Client: The target is the protein with UniProt accession Q9P4D8, possibly one domain of it: MDFMKPETVLDLGNIRDALVRMEDTIIFNFIERSQFYASPSVYKVNQFPIPNFDGSFLDWLLSQHERIHSQVRRYDAPDEVPFFPNVLEKTFLPKINYPSVLASYADEINVNKEILKIYTSEIVPGIAAGSGEQEDNLGSCAMADIECLQSLSRRIHFGRFVAEAKFISEGDKIVDLIKKRDVEGIEALITNAEVEKRILDRLLEKGRAYGTDPTLKFTQHIQSKVKPEVIVKIYKDFVIPLTKKVEVDYLLRRLEDEEDDDATQKSGGYVDRFLSSGLY

The starting nanobody, with both chains numbered sequentially, is: QVQLVETGGGLVQPGGSLRLSCTASGFTFSDYDMNWVRQAPGKGLEWLSSIYSSGSTISYADSVKGRFTISRDNAKNTLYLQMNSLQPDDTAVYFCARIEWSSGYIEFDYWGQGTQVTVSS

Backbone model:
């Protein structure tokens, strides 16, 4: 899909292909992180004397990574969602005005704080090689963590694109649920247990294949230590529920962009942000 | 039980036209987005076009844009693909598939048996 071409972004084939590729990237990143011990010092607040910073080593490294990458337009792309929005800086490069495909409030739908919390407290212990420290590899461990976090964030927040496509497809049913503020009804509309089972079965098969594939990035000694069932559990318990939360939060506000011409006439607020985003 | 049955395939000369039909049963057809997919001999699946449950067209693959038209008749539980200006590389088995959405995924959960389209002189 090409974010400069709106017709390619809500194309169901392109959305599906993107979701499948993000799934592969997440599995690969989990396998890479599994080569390290849990190394809880990486996540401990103020474990290291980092000047003018209150947080963990991972928090600092990820925030610096995001600050630098914002200067080359990474977070101008519609599918990139920062963990630390307050550290972003102006780009050195000519600005790109992406056509607006998502609702004007899409950048406010951000569950990265929850992702980071779940990642450090639940995911790392589930995939790490062991529970101890690996003091000679803290930087490499944290870089593997960044890849995991960024791929999880991209996959989970891609739920905004799926939600927009769903709204276009079944808007009449969803409009009634939004007006009633029926969170459970919206969640039920976007949930199909049989499809979820197929997703989890596919993840199990991929986890087995990646764990035995000698063509992975590393040598044959990098065969996965992560049991495929752990990958499935992470998706079932965290990735799928957080994606649903993103979809529900997106849909609940979807009528704000379509409610009335009075919001447009009053100027300011979301209408001014919407117009300044490059849509006319 | 969900059933999708494709018809309208056959042998056609280059430049010719065919209209494929997909008759649906066992579910509320008007509630589901639908698509057409093809598989040429020795090739993988190629997605062609999707249509919303409302009848609005979602998109077309570049390979068929301008030549193929997707449509549906919700009263007859039927999906259509009008294929014009057929060429030999359009030779494939054509499937209709139901689109299902869940948890930030899109799946093609039920498929027809397919109908053969052969374009040759």

Consultant: All structures and outcomes here are predictions from a structural model, plausible but not verified by measurement.

Client: Does swapping Y to H at position 105 of the binder damage binding?

Consultant: It does; predicted binding suffers badly. In CDR3, Y105 hydrogen-bonds to target E23 and rests against R155 and I199. With histidine, no reliable binding arrangement emerges, perhaps because the smaller ring cannot span that pocket. The starting design remains our reference.

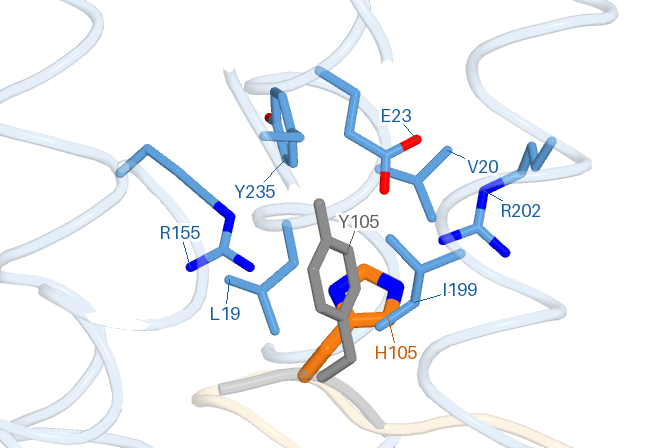
Y to H at position 105, with the old side chain gray, the new one orange, and target residues including E23, R155 and I199 blue. Here and below, any dashes link polar atoms that lie close in one sampled model; only those that persist from model to model count as bonds in the text.

Client: Is complex formation favoured by combining I to L at position 99, W to Y at 101 and Y to W at 105?

Consultant: It is predicted to be about the same, so the reference stands. Within CDR3, L99 still meets target L12, Y101 trades target V162 for S169, and W105 loses the bond to target E23 while reaching hydrophobic L19, V20 and V195. Gains and losses may cancel.

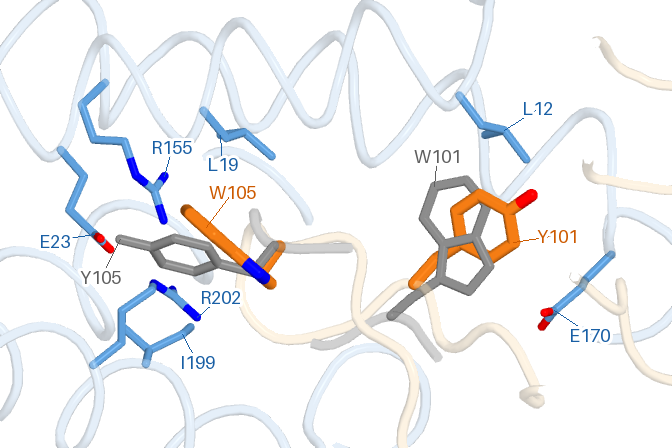
Y to W at position 105 and W to Y at 101, with target L12, L19, E23 and I199.

Client: Following W to E at position 101, how does the binder compare with the reference?

Consultant: It is predicted to bind far worse, and is dropped. W101 lies against target L12, V162, A165 and K166, whereas the glutamate design finds no convincing fit. This largely nonpolar patch probably suits a ring better than a charge, despite the lysine.

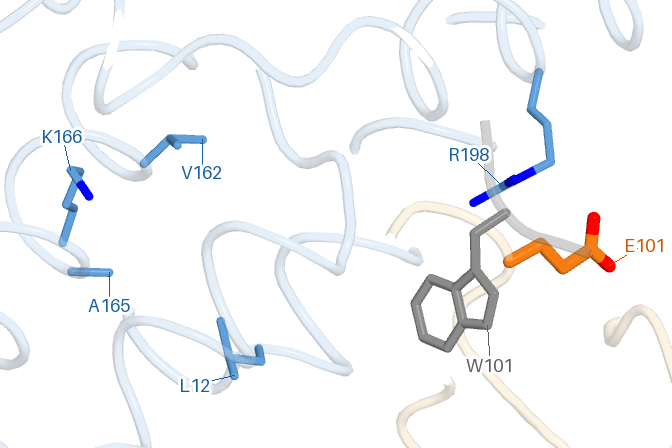
W to E at position 101, with target L12, V162, A165 and K166.

Client: Would T to V at position 57 plus W to Y at 101 improve our hit?

Consultant: Yes, a large predicted improvement, and this becomes the reference. In CDR2, V57 grazes target L10, where threonine has no stable contact. Y101 keeps target V162, A165 and K166 but leaves L12. The smaller ring may fit more comfortably, though neither swap can be credited separately.

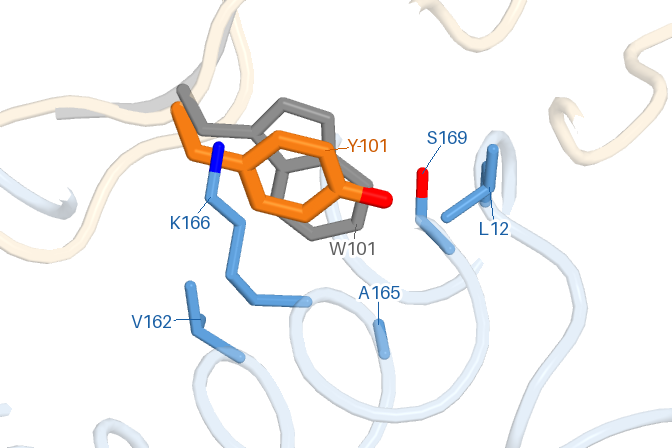
W to Y at position 101, with target L12, V162, A165, K166 and S169.

Client: Do S to H at position 59, I to M at 99 and I to L at 106 weaken the interaction?

Consultant: Yes, sharply in the prediction, so none is kept. The reference's S59 hydrogen-bonds to target D11, while its I99 and I106 touch target L12 and I15, respectively. The new design has no dependable placement. Side-chain shape may matter, but the responsible swap is unclear.

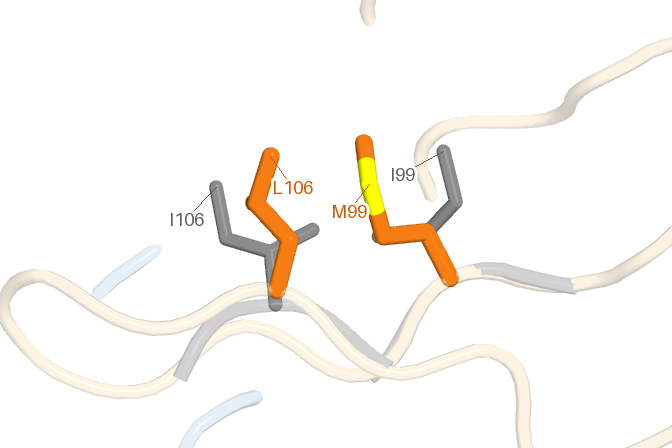
I to L at position 106 and I to M at 99, with the old binder overlaid on the new pose.

Client: Would S to I at position 50, I to E at 106 and E to W at 107 tighten or loosen the grip?

Consultant: Loosen it greatly, the model predicts, leaving no credible complex, so the reference stays. Binder S50 sits against target L12, binder I106 against target I15, and binder E107 forms a salt bridge with target R202. Crowding, a buried charge or the lost bridge could each contribute.

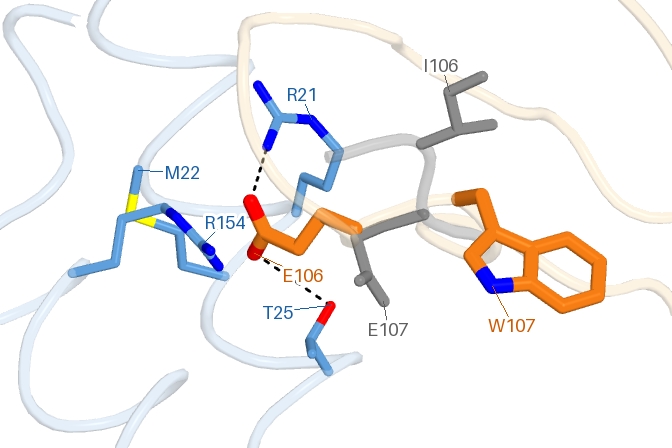
I to E at position 106 and E to W at 107, with the old binder overlaid on the new pose near target R21, M22, T25 and R154.

Client: Assess whether S to G at position 56, V to T at 57 and S to T at 59 damage binding.

Consultant: They don't; predicted binding improves, giving a new reference. In CDR2, G56 gives up a faint contact with target I168, which T57 now brushes instead of target L10. T59 preserves the hydrogen bond to target D11 and also reaches E7 and L10, plausibly through its extra methyl. Binder W47 and S50 gain hydrogen bonds to target D17 and the L12 backbone, respectively. The credit belongs to the whole set.

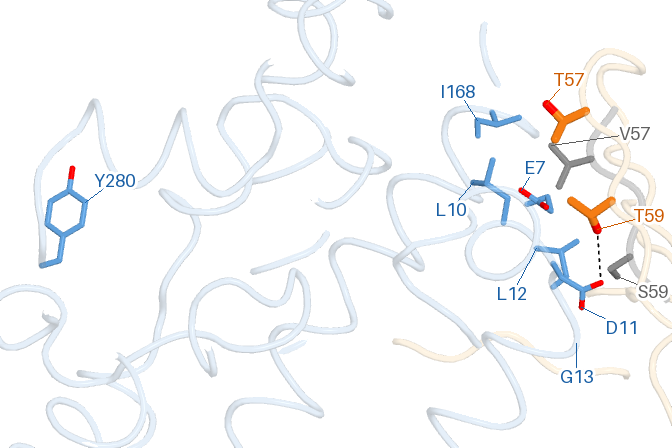
S to T at position 59 and V to T at 57, with target E7, L10, D11 and I168.

Client: Is complex formation favoured or disfavoured by F to Y at position 108?

Consultant: Neither, as modelled, so F108 stays. Both rings lean on target R16 from CDR3. Tyrosine loses target G13 and bonds to target R198 through its own backbone, suggesting that the added hydroxyl offers little.

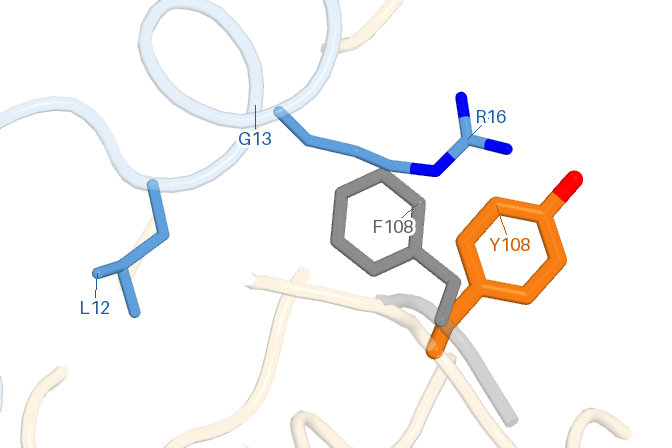
F to Y at position 108, with target L12, G13 and R16.

Client: Following I to L at position 99 alone, how does the binder compare?

Consultant: It is expected to bind far worse than the reference, so I99 stays. Isoleucine contacts target L12, while leucine leaves the binder's placement uncertain. The earlier triple swap tolerates this same leucine, so its effect seems to depend on surrounding residues. The contacts don't explain how.

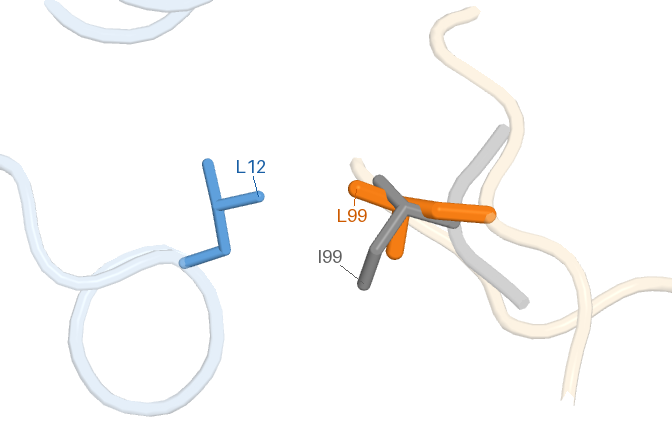
I to L at position 99, with target L12.

Client: Would Y to W at position 105, by itself, improve our hit?

Consultant: Yes, a slight predicted improvement, making this the reference. Tryptophan gives up the hydrogen bond to target E23 and contact with R155, but keeps L19 and I199 and adds R16, V20 and R202. Broader packing may just outweigh the lost bond.

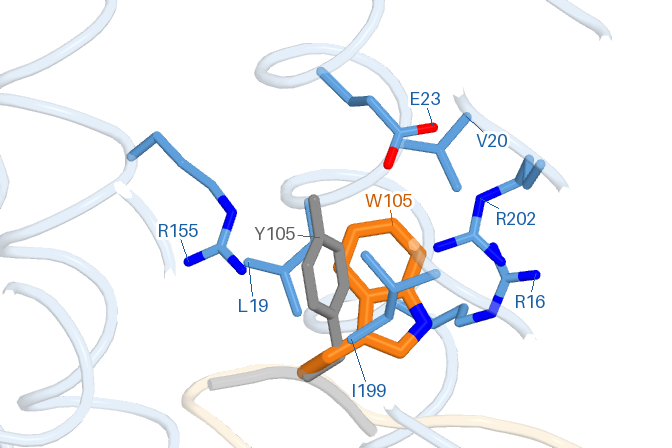
Y to W at position 105, with target R16, L19, V20, E23, I199 and R202.

Client: Does S to I at position 103 weaken the interaction?

Consultant: No, the computed interaction is essentially unaffected, and S103 stays. Either residue bonds backbone to backbone with target I190. Isoleucine loses serine's hydrogen bond to target E196 but nestles against T191, I240 and T243, apparently an even trade.

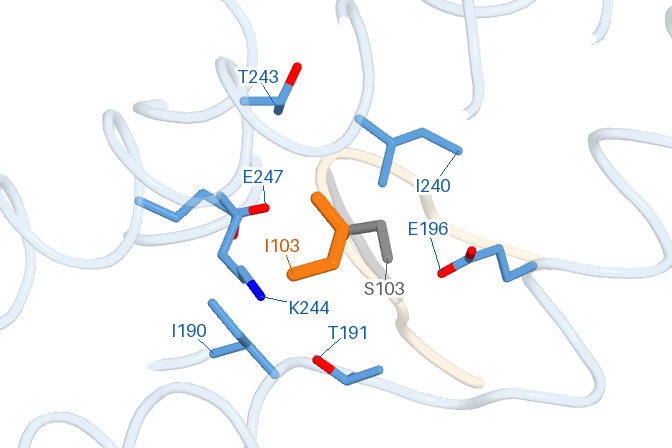
S to I at position 103, with target I190, E196, I240 and T243.

Client: Would Y to M at position 52 with E to Q at 107 tighten or loosen the grip?

Consultant: Loosen it severely, by prediction, so neither is kept. Y52 hydrogen-bonds to the target's L10 backbone and covers L12, A165, I168 and S169. Binder E107 forms salt bridges with target R16 and R202. The new design lacks a trustworthy fit, possibly from losing the ring, the charge or both.

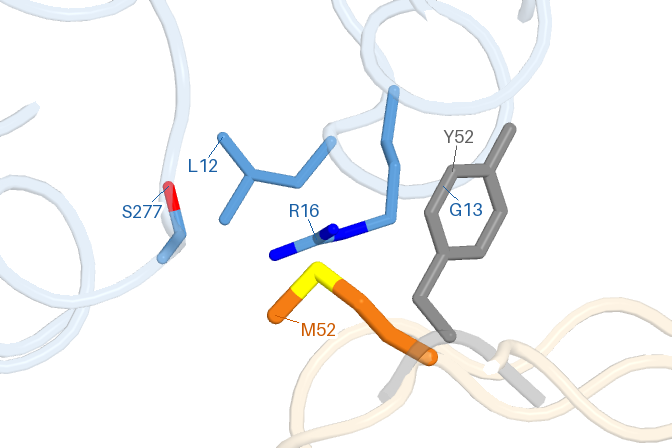
Y to M at position 52, with the old binder overlaid on the new pose near target L12, G13 and R16.

Client: Do S to E at position 54 and G to S at 56 damage binding?

Consultant: They don't; predicted binding is stable, and the reference is unchanged. S54 only skims target I168 and S169, and binder G56 skims target S276. Neither replacement holds a contact, suggesting these positions are peripheral here.

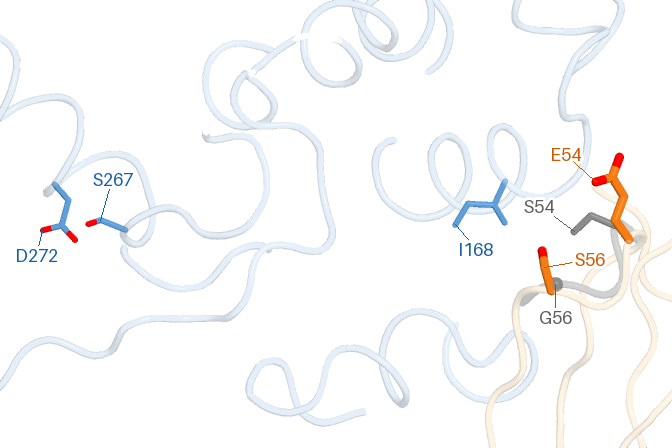
S to E at position 54 and G to S at 56, with target I168, S267 and D272.

Client: Is complex formation favoured or disfavoured by G to S at position 56 with S to T at 102?

Consultant: Strongly disfavoured in the model, so the reference holds. S56 gains a hydrogen bond to target D272. T102 picks up target I190 but loses V195 and serine's hydrogen bond to the N192 backbone. Since S56 is tolerated in the previous design, T102 is the likelier cause, though it is not isolated.

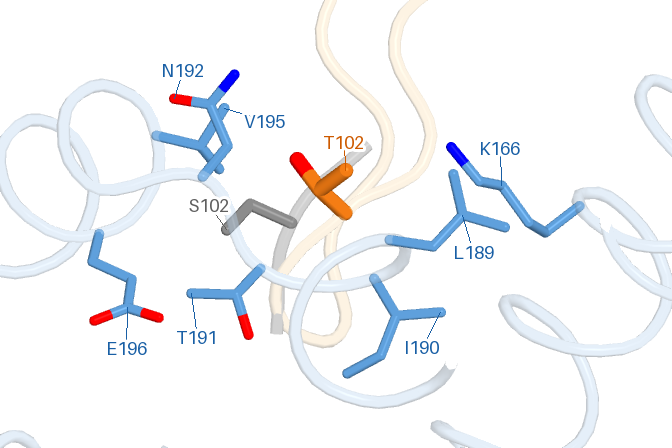
S to T at position 102, with target I190, T191, N192 and V195.

Client: Which design is best overall?

Consultant: The one with S to G at position 56, S to T at 59, W to Y at 101 and Y to W at 105, predicted to bind far better than the start: QVQLVETGGGLVQPGGSLRLSCTASGFTFSDYDMNWVRQAPGKGLEWLSSIYSSGGTITYADSVKGRFTISRDNAKNTLYLQMNSLQPDDTAVYFCARIEYSSGWIEFDYWGQGTQVTVSS

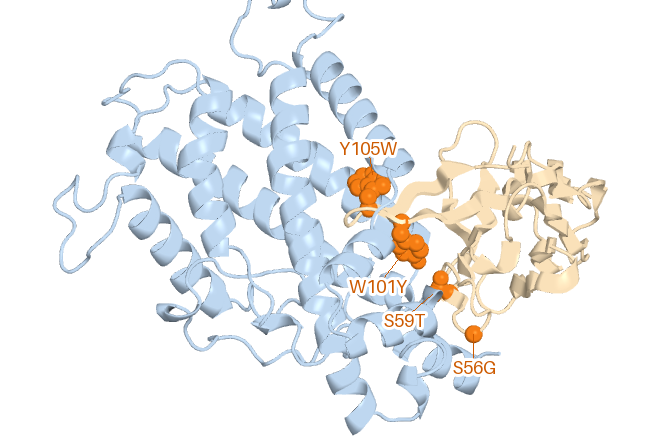
The final complex, with the target pale blue, the binder pale orange and side chains that differ from the start as orange spheres.

Client: What does this target want from a binder?

Consultant: The predictions favour an interface carried by CDR3 and CDR2. In CDR3, that means an aromatic at 101 against target V162, A165 and K166, and a large aromatic at 105 against target L19 and I199. In CDR2, they favour a small hydroxyl side chain at 59 beside target D11. They also support keeping binder I99 and, on evidence from combined swaps only, aromatic Y52, small S50 and S102, hydrophobic I106, and acidic E107 facing the target's arginines.

Binder positions 54, 103 and 108 appear more forgiving. The swaps to avoid are glutamate at 101, histidine at 105 and even conservative-looking replacements at 99.